The target is a Bacillota protein of the polyketide cyclase/dehydrase and lipid transport family. Its site is a largely hydrophobic patch with charged residues at the edges.

Target sequence: MASANRKEVFHSDMETVWEAVTSLEDYAWRSDLDRIEILEPENSGSAGAKSPIHTGMKFREYTKDGFATTFTITAYEPMERYEFDMENENMQGHWIGTFEKITAGARADFTENVKAKKFWMKPFVGIYLRNQQKQYMEDLRKKLEG

Starting antibody Fv: VH: QVQLQQSGPELVRPGASVKMSCKASGYTRAFYFDHWVKQRPGQALEWIGMIFVKVETPTLNQKFRGKATLNVDKSSNTAYMQLSSLTSEDSAVYYCARQEDVIFYWGQGTTLTVSS VL: DIQMTQSPASLSASVGETVTITCRASENIGNNLTWYQQKQGKSPQLLVYNANNLFEGVPSRFSGSGSGTQFSLKINSLQPEDFGGYFCQHLDGYSVTFGGGTKLEVK

Backbone model:
Amino acid sequence: MASANRKEVFHSDMETVWEAVTSLEDYAWRSDLDRIEILEPENSGSAGAKSPIHTGMKFREYTKDGFATTFTITAYEPMERYEFDMENENMQGHWIGTFEKITAGARADFTENVKAKKFWMKPFVGIYLRNQQKQYMEDLRKKLEG
Amino acid sequence: QVQLQQSGPELVRPGASVKMSCKASGYTRAFYFDHWVKQRPGQALEWIGMIFVKVETPTLNQKFRGKATLNVDKSSNTAYMQLSSLTSEDSAVYYCARQEDVIFYWGQGTTLTVSS
Amino acid sequence: DIQMTQSPASLSASVGETVTITCRASENIGNNLTWYQQKQGKSPQLLVYNANNLFEGVPSRFSGSGSGTQFSLKINSLQPEDFGGYFCQHLDGYSVTFGGGTKLEVK
Repeated sequence: MASANRKEVFHSDMETVWEAVTSLEDYAWRSDLDRIEILEPENSGSAGAKSPIHTGMKFREYTKDGFATTFTITAYEPMERYEFDMENENMQGHWIGTFEKITAGARADFTENVKAKKFWMKPFVGIYLRNQQKQYMEDLRKKLEG
Repeated sequence: QVQLQQSGPELVRPGASVKMSCKASGYTRAFYFDHWVKQRPGQALEWIGMIFVKVETPTLNQKFRGKATLNVDKSSNTAYMQLSSLTSEDSAVYYCARQEDVIFYWGQGTTLTVSS
Repeated sequence: DIQMTQSPASLSASVGETVTITCRASENIGNNLTWYQQKQGKSPQLLVYNANNLFEGVPSRFSGSGSGTQFSLKINSLQPEDFGGYFCQHLDGYSVTFGGGTKLEVK
């Protein structure tokens, strides 16, 4: 089990921070990401392609170097809390984002826990997690504050 | 299925350095490691080290610290190993291998001869 | 550090015989052991992975068994092409360890 936590203050209003973190459509600011695919439940109607973000919703991120990771939203409390499970063939984890409106803008507190599914990945999951979180936070800061 | 093509044989003098390449082609899984292995004539295989290509992080056998340096060029899908301060003990066949899960795919080997 | 002890180092046998080669790990490695054949001057060829899974295309006269610290490669009814080198490999995410090898020679 590897864990990472990062608490940051952004000098942007809460609505802007929330939208940047949670949007499944505006993600070009993610330097490692190729695309996001929203996964519909089996037997769902066509309206699922435009469904609002909700608990139980699944999506898949594809990175530019060809990795695919499936996400399941486990908590969605607008401008307060966002959580999801994540899984690919090598690892699985859980991400928690909490948000607080402050005078200077917004405080975000992100926690991620990941474990390897493969024994040969165990020594490397922590290095991978820290590398990915660092890149994500750099991209987010640039998106929000230039 | 991934295939590995290693650079050609090398004849070098003691004290020199050499850099070998290992180019991968074909299908490759998302997470993989490139390994390097030494085999002197009539002897067992000896693991030199590996690199986790996704984050370009090497791990070396302690016996090869200061001797071997591992790198990758992700854009050309090529792994490199440099051997320094060569002696006759470094004369061997060197293999690269790509690990996908628990399966290793081996290159054809590069013969290094260190001779005065 | 895990040590892999392979035996025998050399083995003479005739075509049609059945032979067994063993690897012993210095500590419990579960089923995390791979067997290879290596002809002189050639790169290793995979035979068995995860102790007992026969690789695609490998003849069924080859089989692997064992777990924990004791592992065996068995070759039933030796064929002329089976003579050569054999070795085991253990992978643990930090390193790779090879057995010392077995030279299988025609009697």

Antibody residues carry H: or L: for the heavy or light chain and are numbered sequentially along each; target residues have no prefix. All structures and binding effects here are computed, and none is measured.

The site centres on helical F119, W120, M121, I127 and Y128, with P123 and F124 in a connecting loop. Strand residue F67 and the charged loop residues D65, E89 and K118 lie alongside. The heavy chain covers most of this surface, while the light chain meets F119 and P123.

Step 1 combines H:R29S, H:D101T and L:G93P. H:R29 has no stable contact, H:D101 forms a salt bridge with K118 and a hydrogen bond to W120, and L:G93 grazes W120, P123 and F124. The set is predicted to diminish binding. L:P93 packs against W120 and P123, but H:S29 and H:T101 only brush the target. Losing the aspartate's polar bonds is a likely cost, though it is not tested separately.

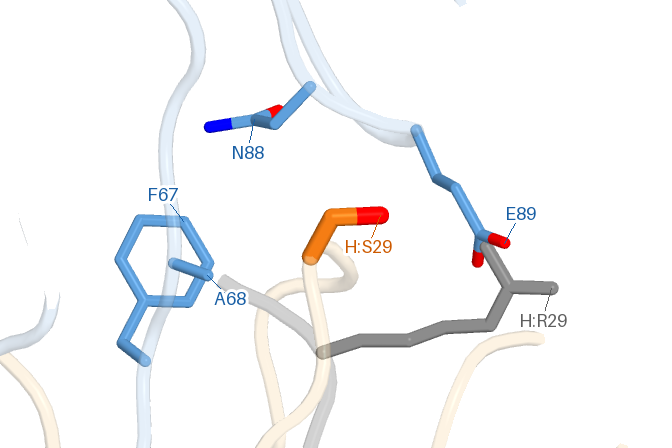
H:R29S near F67 and E89, with the old side chain gray, the new one orange and target residues blue. Each close-up shows one of several predicted models, with close polar atoms joined by dashes; the description keeps to bonds found in a majority of the models.

Step 2 returns to the starting design for L:N32E and L:G93E. L:N32 rests on F119, and L:G93 makes only glancing contact. This variant scores below the start. Both glutamates touch F119 and L:E93 pairs with K122, yet H:D101 loses its hydrogen bond to W120 and H:V55 leaves N131. The new salt bridge apparently cannot offset these disturbances.

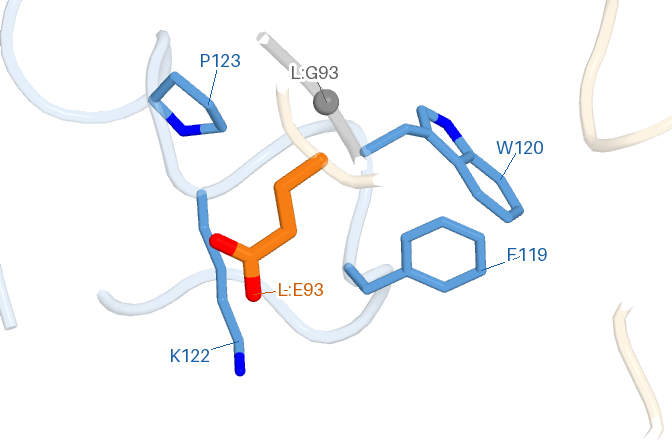
L:G93E with F119, W120, K122 and P123.

Step 3 makes L:L91E in CDR-L3, where the leucine lightly touches F119 and W120. It is predicted to be strongly deleterious. The model finds no reliable binding arrangement, perhaps because a carboxylate beside these aromatic rings sheds water without gaining a partner.

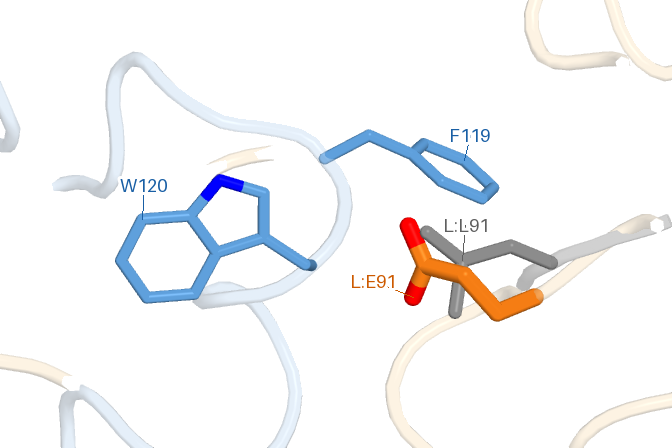
L:L91E beside F119 and W120.

Step 4 makes H:F31L in CDR-H1, where the phenylalanine lies among F67, N90, M91, M121 and Y128. The substitution is predicted to boost binding, and this variant becomes the working design. Leucine retains N90, M121 and Y128, while H:F52 gains contact with Y128. A smaller hydrophobic side chain may let the neighbouring loops settle more closely.

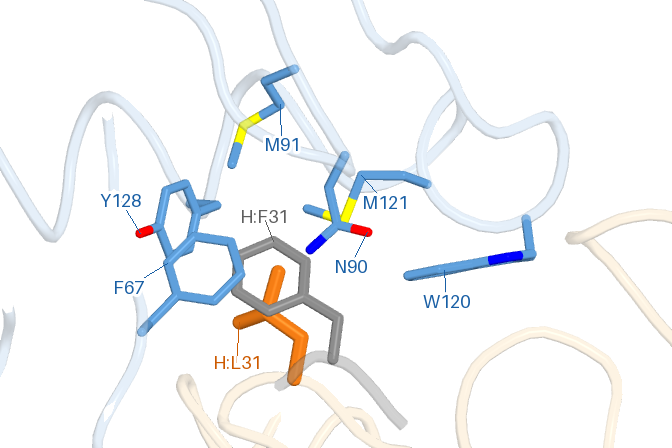
H:F31L among F67, N90, M91, M121 and Y128.

Step 5 pairs H:R29K with H:A30P. In the working design, H:R29 now forms a salt bridge with E89, and H:A30 sits against F67. The pair is expected to help and is carried forward. Lysine preserves the salt bridge, proline spans D65, G66 and F67, and H:L31 reaches W120. Proline may both widen the contact and stiffen the loop, although the two substitutions cannot be credited separately.

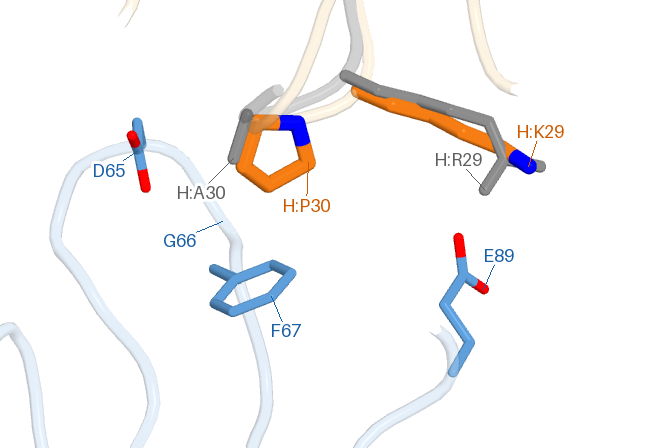
H:A30P and H:R29K with D65, G66, F67 and E89.

Step 6 introduces H:L31E and H:V102S. H:L31 is now surrounded by F67, N90, W120, M121 and Y128, and H:V102 in CDR-H3 leans on F119. By the model, the variant is far less likely to bind. No dependable pose emerges. Both substitutions put polar groups against nonpolar surface, and burying the glutamate could be especially costly.

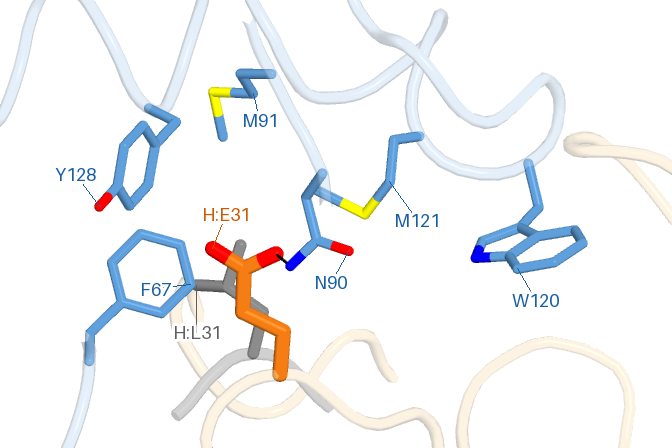
H:L31E among F67, W120, M121 and Y128.

Step 7 combines H:F33H, H:F52Y and H:D101E. H:F33 contacts W120 and F124, H:F52 contacts M121 and F124, and H:D101 holds K118 and W120. The result scores far below the working design and cannot be placed with confidence. More polar rings or the longer acid could each upset a close fit.

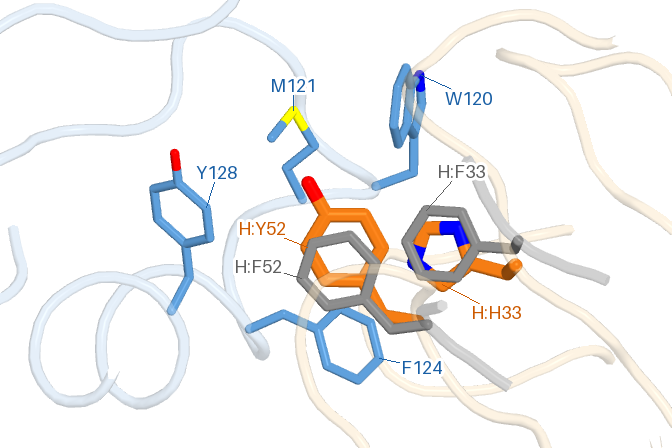
H:F52Y and H:F33H with W120, M121, F124 and Y128.

Step 8 takes H:F52Y with H:K54L, both in CDR-H2. H:F52 lies against M121 and F124, while H:K54 pairs with D65 and touches Y128. Together they are expected to hurt badly. The tyrosine keeps only F124, and the leucine meets F67 with no charge to offer D65. H:P30, H:L31 and H:V55 lose contact with D65, Y128 and N131 respectively, and H:D101 approaches the like-charged E89. This suggests a shifted interface, possibly from the missing salt bridge or the added hydroxyl.

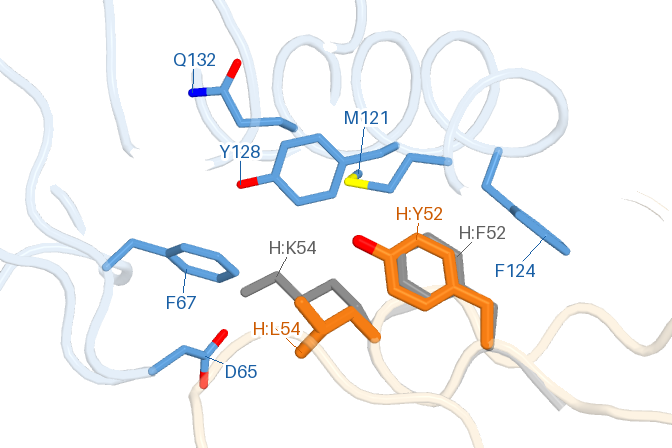
H:K54L and H:F52Y with D65, F67, M121, F124 and Y128.

Step 9 makes H:Y32F, at a CDR-H1 position with no persistent target contact. It is predicted to be neutral and is not retained. Phenylalanine also stays clear of the target, so the hydroxyl seems to matter little.

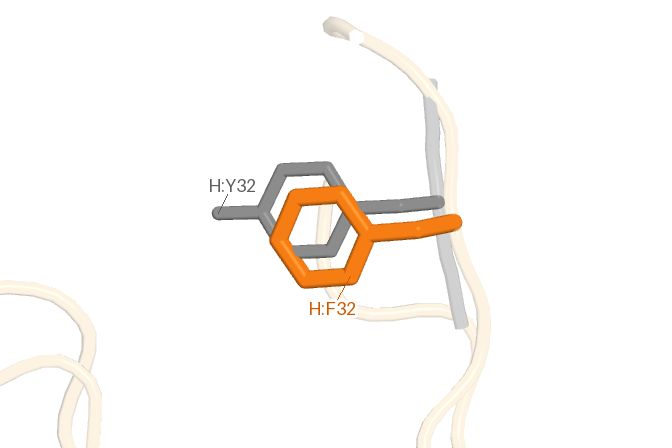
H:Y32F, with no target residue near enough to draw.

Step 10 pairs H:F33Y with L:G93F. H:F33 sits against W120 and F124, and L:G93 skims F119, W120, P123 and F124. Binding is predicted to diminish sharply. With no trustworthy pose, contacts cannot explain the result, but a buried hydroxyl or a large ring in place of glycine might crowd the interface.

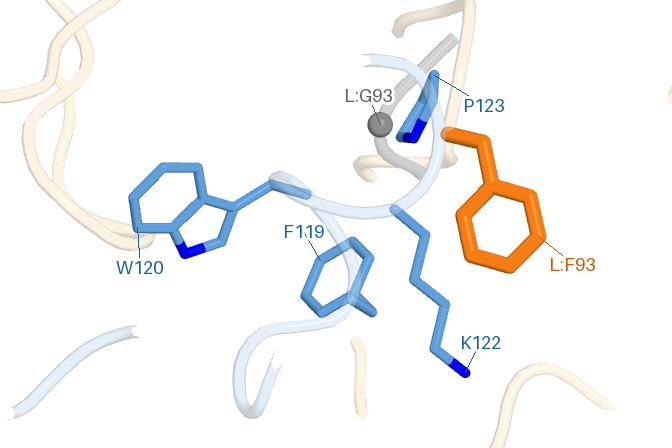
L:G93F near F119, W120, K122 and P123.

Step 11 alters CDR-L3 with L:D92Y and L:Y94F. L:D92 just reaches F119, and L:Y94 rests on P123. The variant scores far below the working design. L:F94 touches P123 and F124, L:Y92 finds no lasting partner, and H:L31 loses W120. These modest shifts do not account for so large a drop; the aspartate may support the loop's shape.

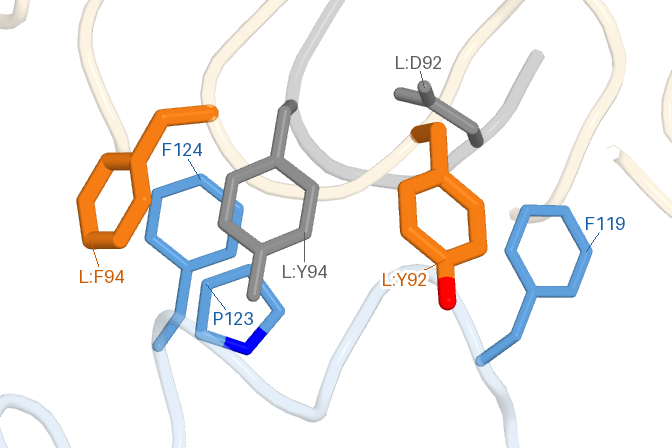
L:Y94F and L:D92Y with F119, P123 and F124.

Step 12 tries H:T59N and L:Y94A, replacing a threonine that grazes F124 and the tyrosine on P123. The predicted effect is neutral, so the working design stands. H:N59 makes no stable contact, L:A94 meets P123 and F124, and H:L31 again loses W120. The ring at L:94 appears dispensable, which casts suspicion on L:D92Y in step 11.

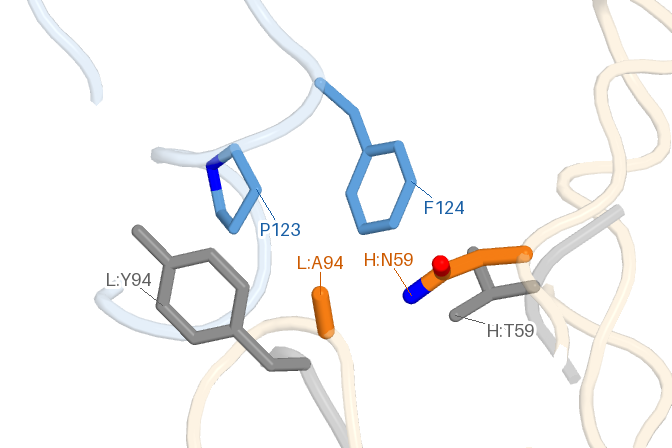
L:Y94A and H:T59N beside P123 and F124.

Step 13 makes H:V55S in CDR-H2, where valine lies against helical I127 and N131. The substitution is expected to hurt. Serine only brushes those residues, probably because it lacks the branched nonpolar surface to cover I127.

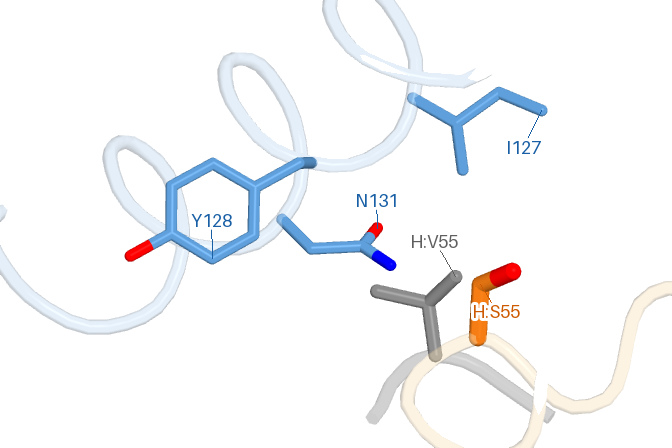
H:V55S near I127, Y128 and N131.

Step 14 combines H:Y32F, H:T57H and L:N32H. H:Y32 is off the interface, H:T57 grazes I127, and L:N32 contacts F119. The set is predicted to be beneficial, and all three enter the working design. H:H57 packs against F124 and I127, L:H32 stays on F119, and H:F32 remains apart, while H:L31 loses W120. Since H:Y32F alone is neutral in the model, the histidines are the likelier contributors, perhaps through the broader packing at H:57.

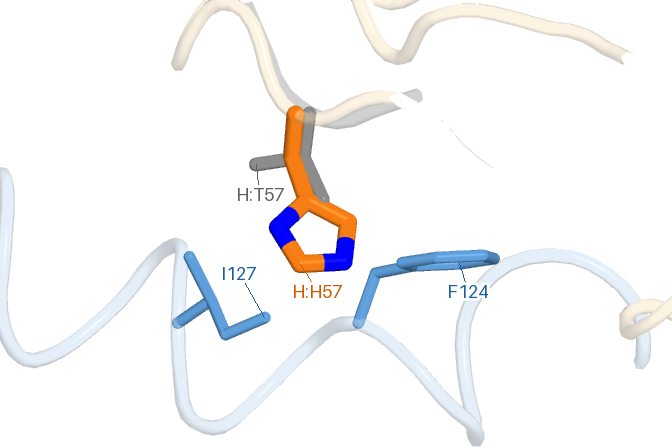
H:T57H beside F124 and I127.

Step 15 makes H:H57Y and L:H32R. The heavy-chain histidine touches F124 and I127, and the light-chain one touches F119. The variant scores about level with the working design and is not adopted. Tyrosine and arginine keep the same partners, suggesting that neither position specifically needs histidine.

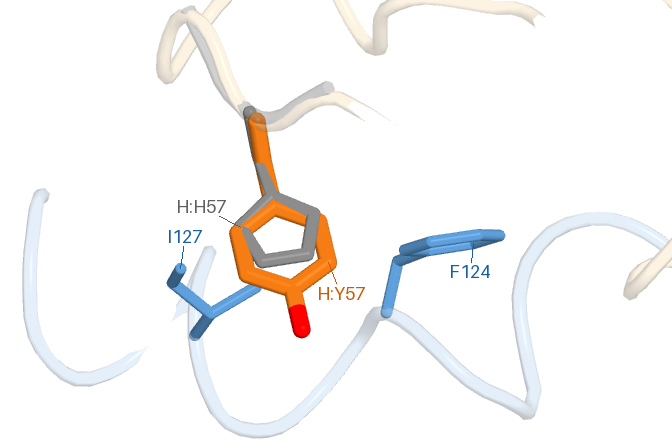
H:H57Y beside F124 and I127.

The best design overall comes from step 14 and is predicted to bind far better than the start. It carries H:R29K, H:A30P, H:F31L, H:Y32F, H:T57H and L:N32H.

Final sequence: VH: QVQLQQSGPELVRPGASVKMSCKASGYTKPLFFDHWVKQRPGQALEWIGMIFVKVEHPTLNQKFRGKATLNVDKSSNTAYMQLSSLTSEDSAVYYCARQEDVIFYWGQGTTLTVSS VL: DIQMTQSPASLSASVGETVTITCRASENIGNHLTWYQQKQGKSPQLLVYNANNLFEGVPSRFSGSGSGTQFSLKINSLQPEDFGGYFCQHLDGYSVTFGGGTKLEVK

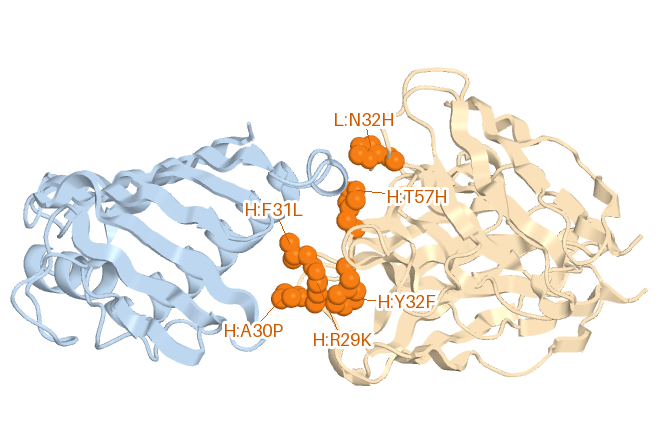
The whole final complex, with the target pale blue, the antibody pale orange and side chains that differ from the start as orange spheres.

For this target, the predictions favor a closely fitted hydrophobic centre. It has leucine at H:31 against M121 and Y128, phenylalanines at H:33 and H:52 around F124, valine at H:55 on I127, and nonpolar H:V102 and L:L91 on F119. At the edges they favor keeping H:K54 paired with D65 and H:D101 bonded to K118 and W120. Proline at H:30 and a ring at H:57 extend the packing, though the evidence for these, as for most positions, comes from combined substitutions.

H:32 and L:94 appear to tolerate some variety, as does L:32 with histidine or arginine. The predictions argue against placing acids beside the aromatic patch, trading packed valines for serine, or giving up the salt bridges to D65 and K118. They also call for caution with more polar rings at H:33 and H:52 and with larger side chains at L:92 and L:93.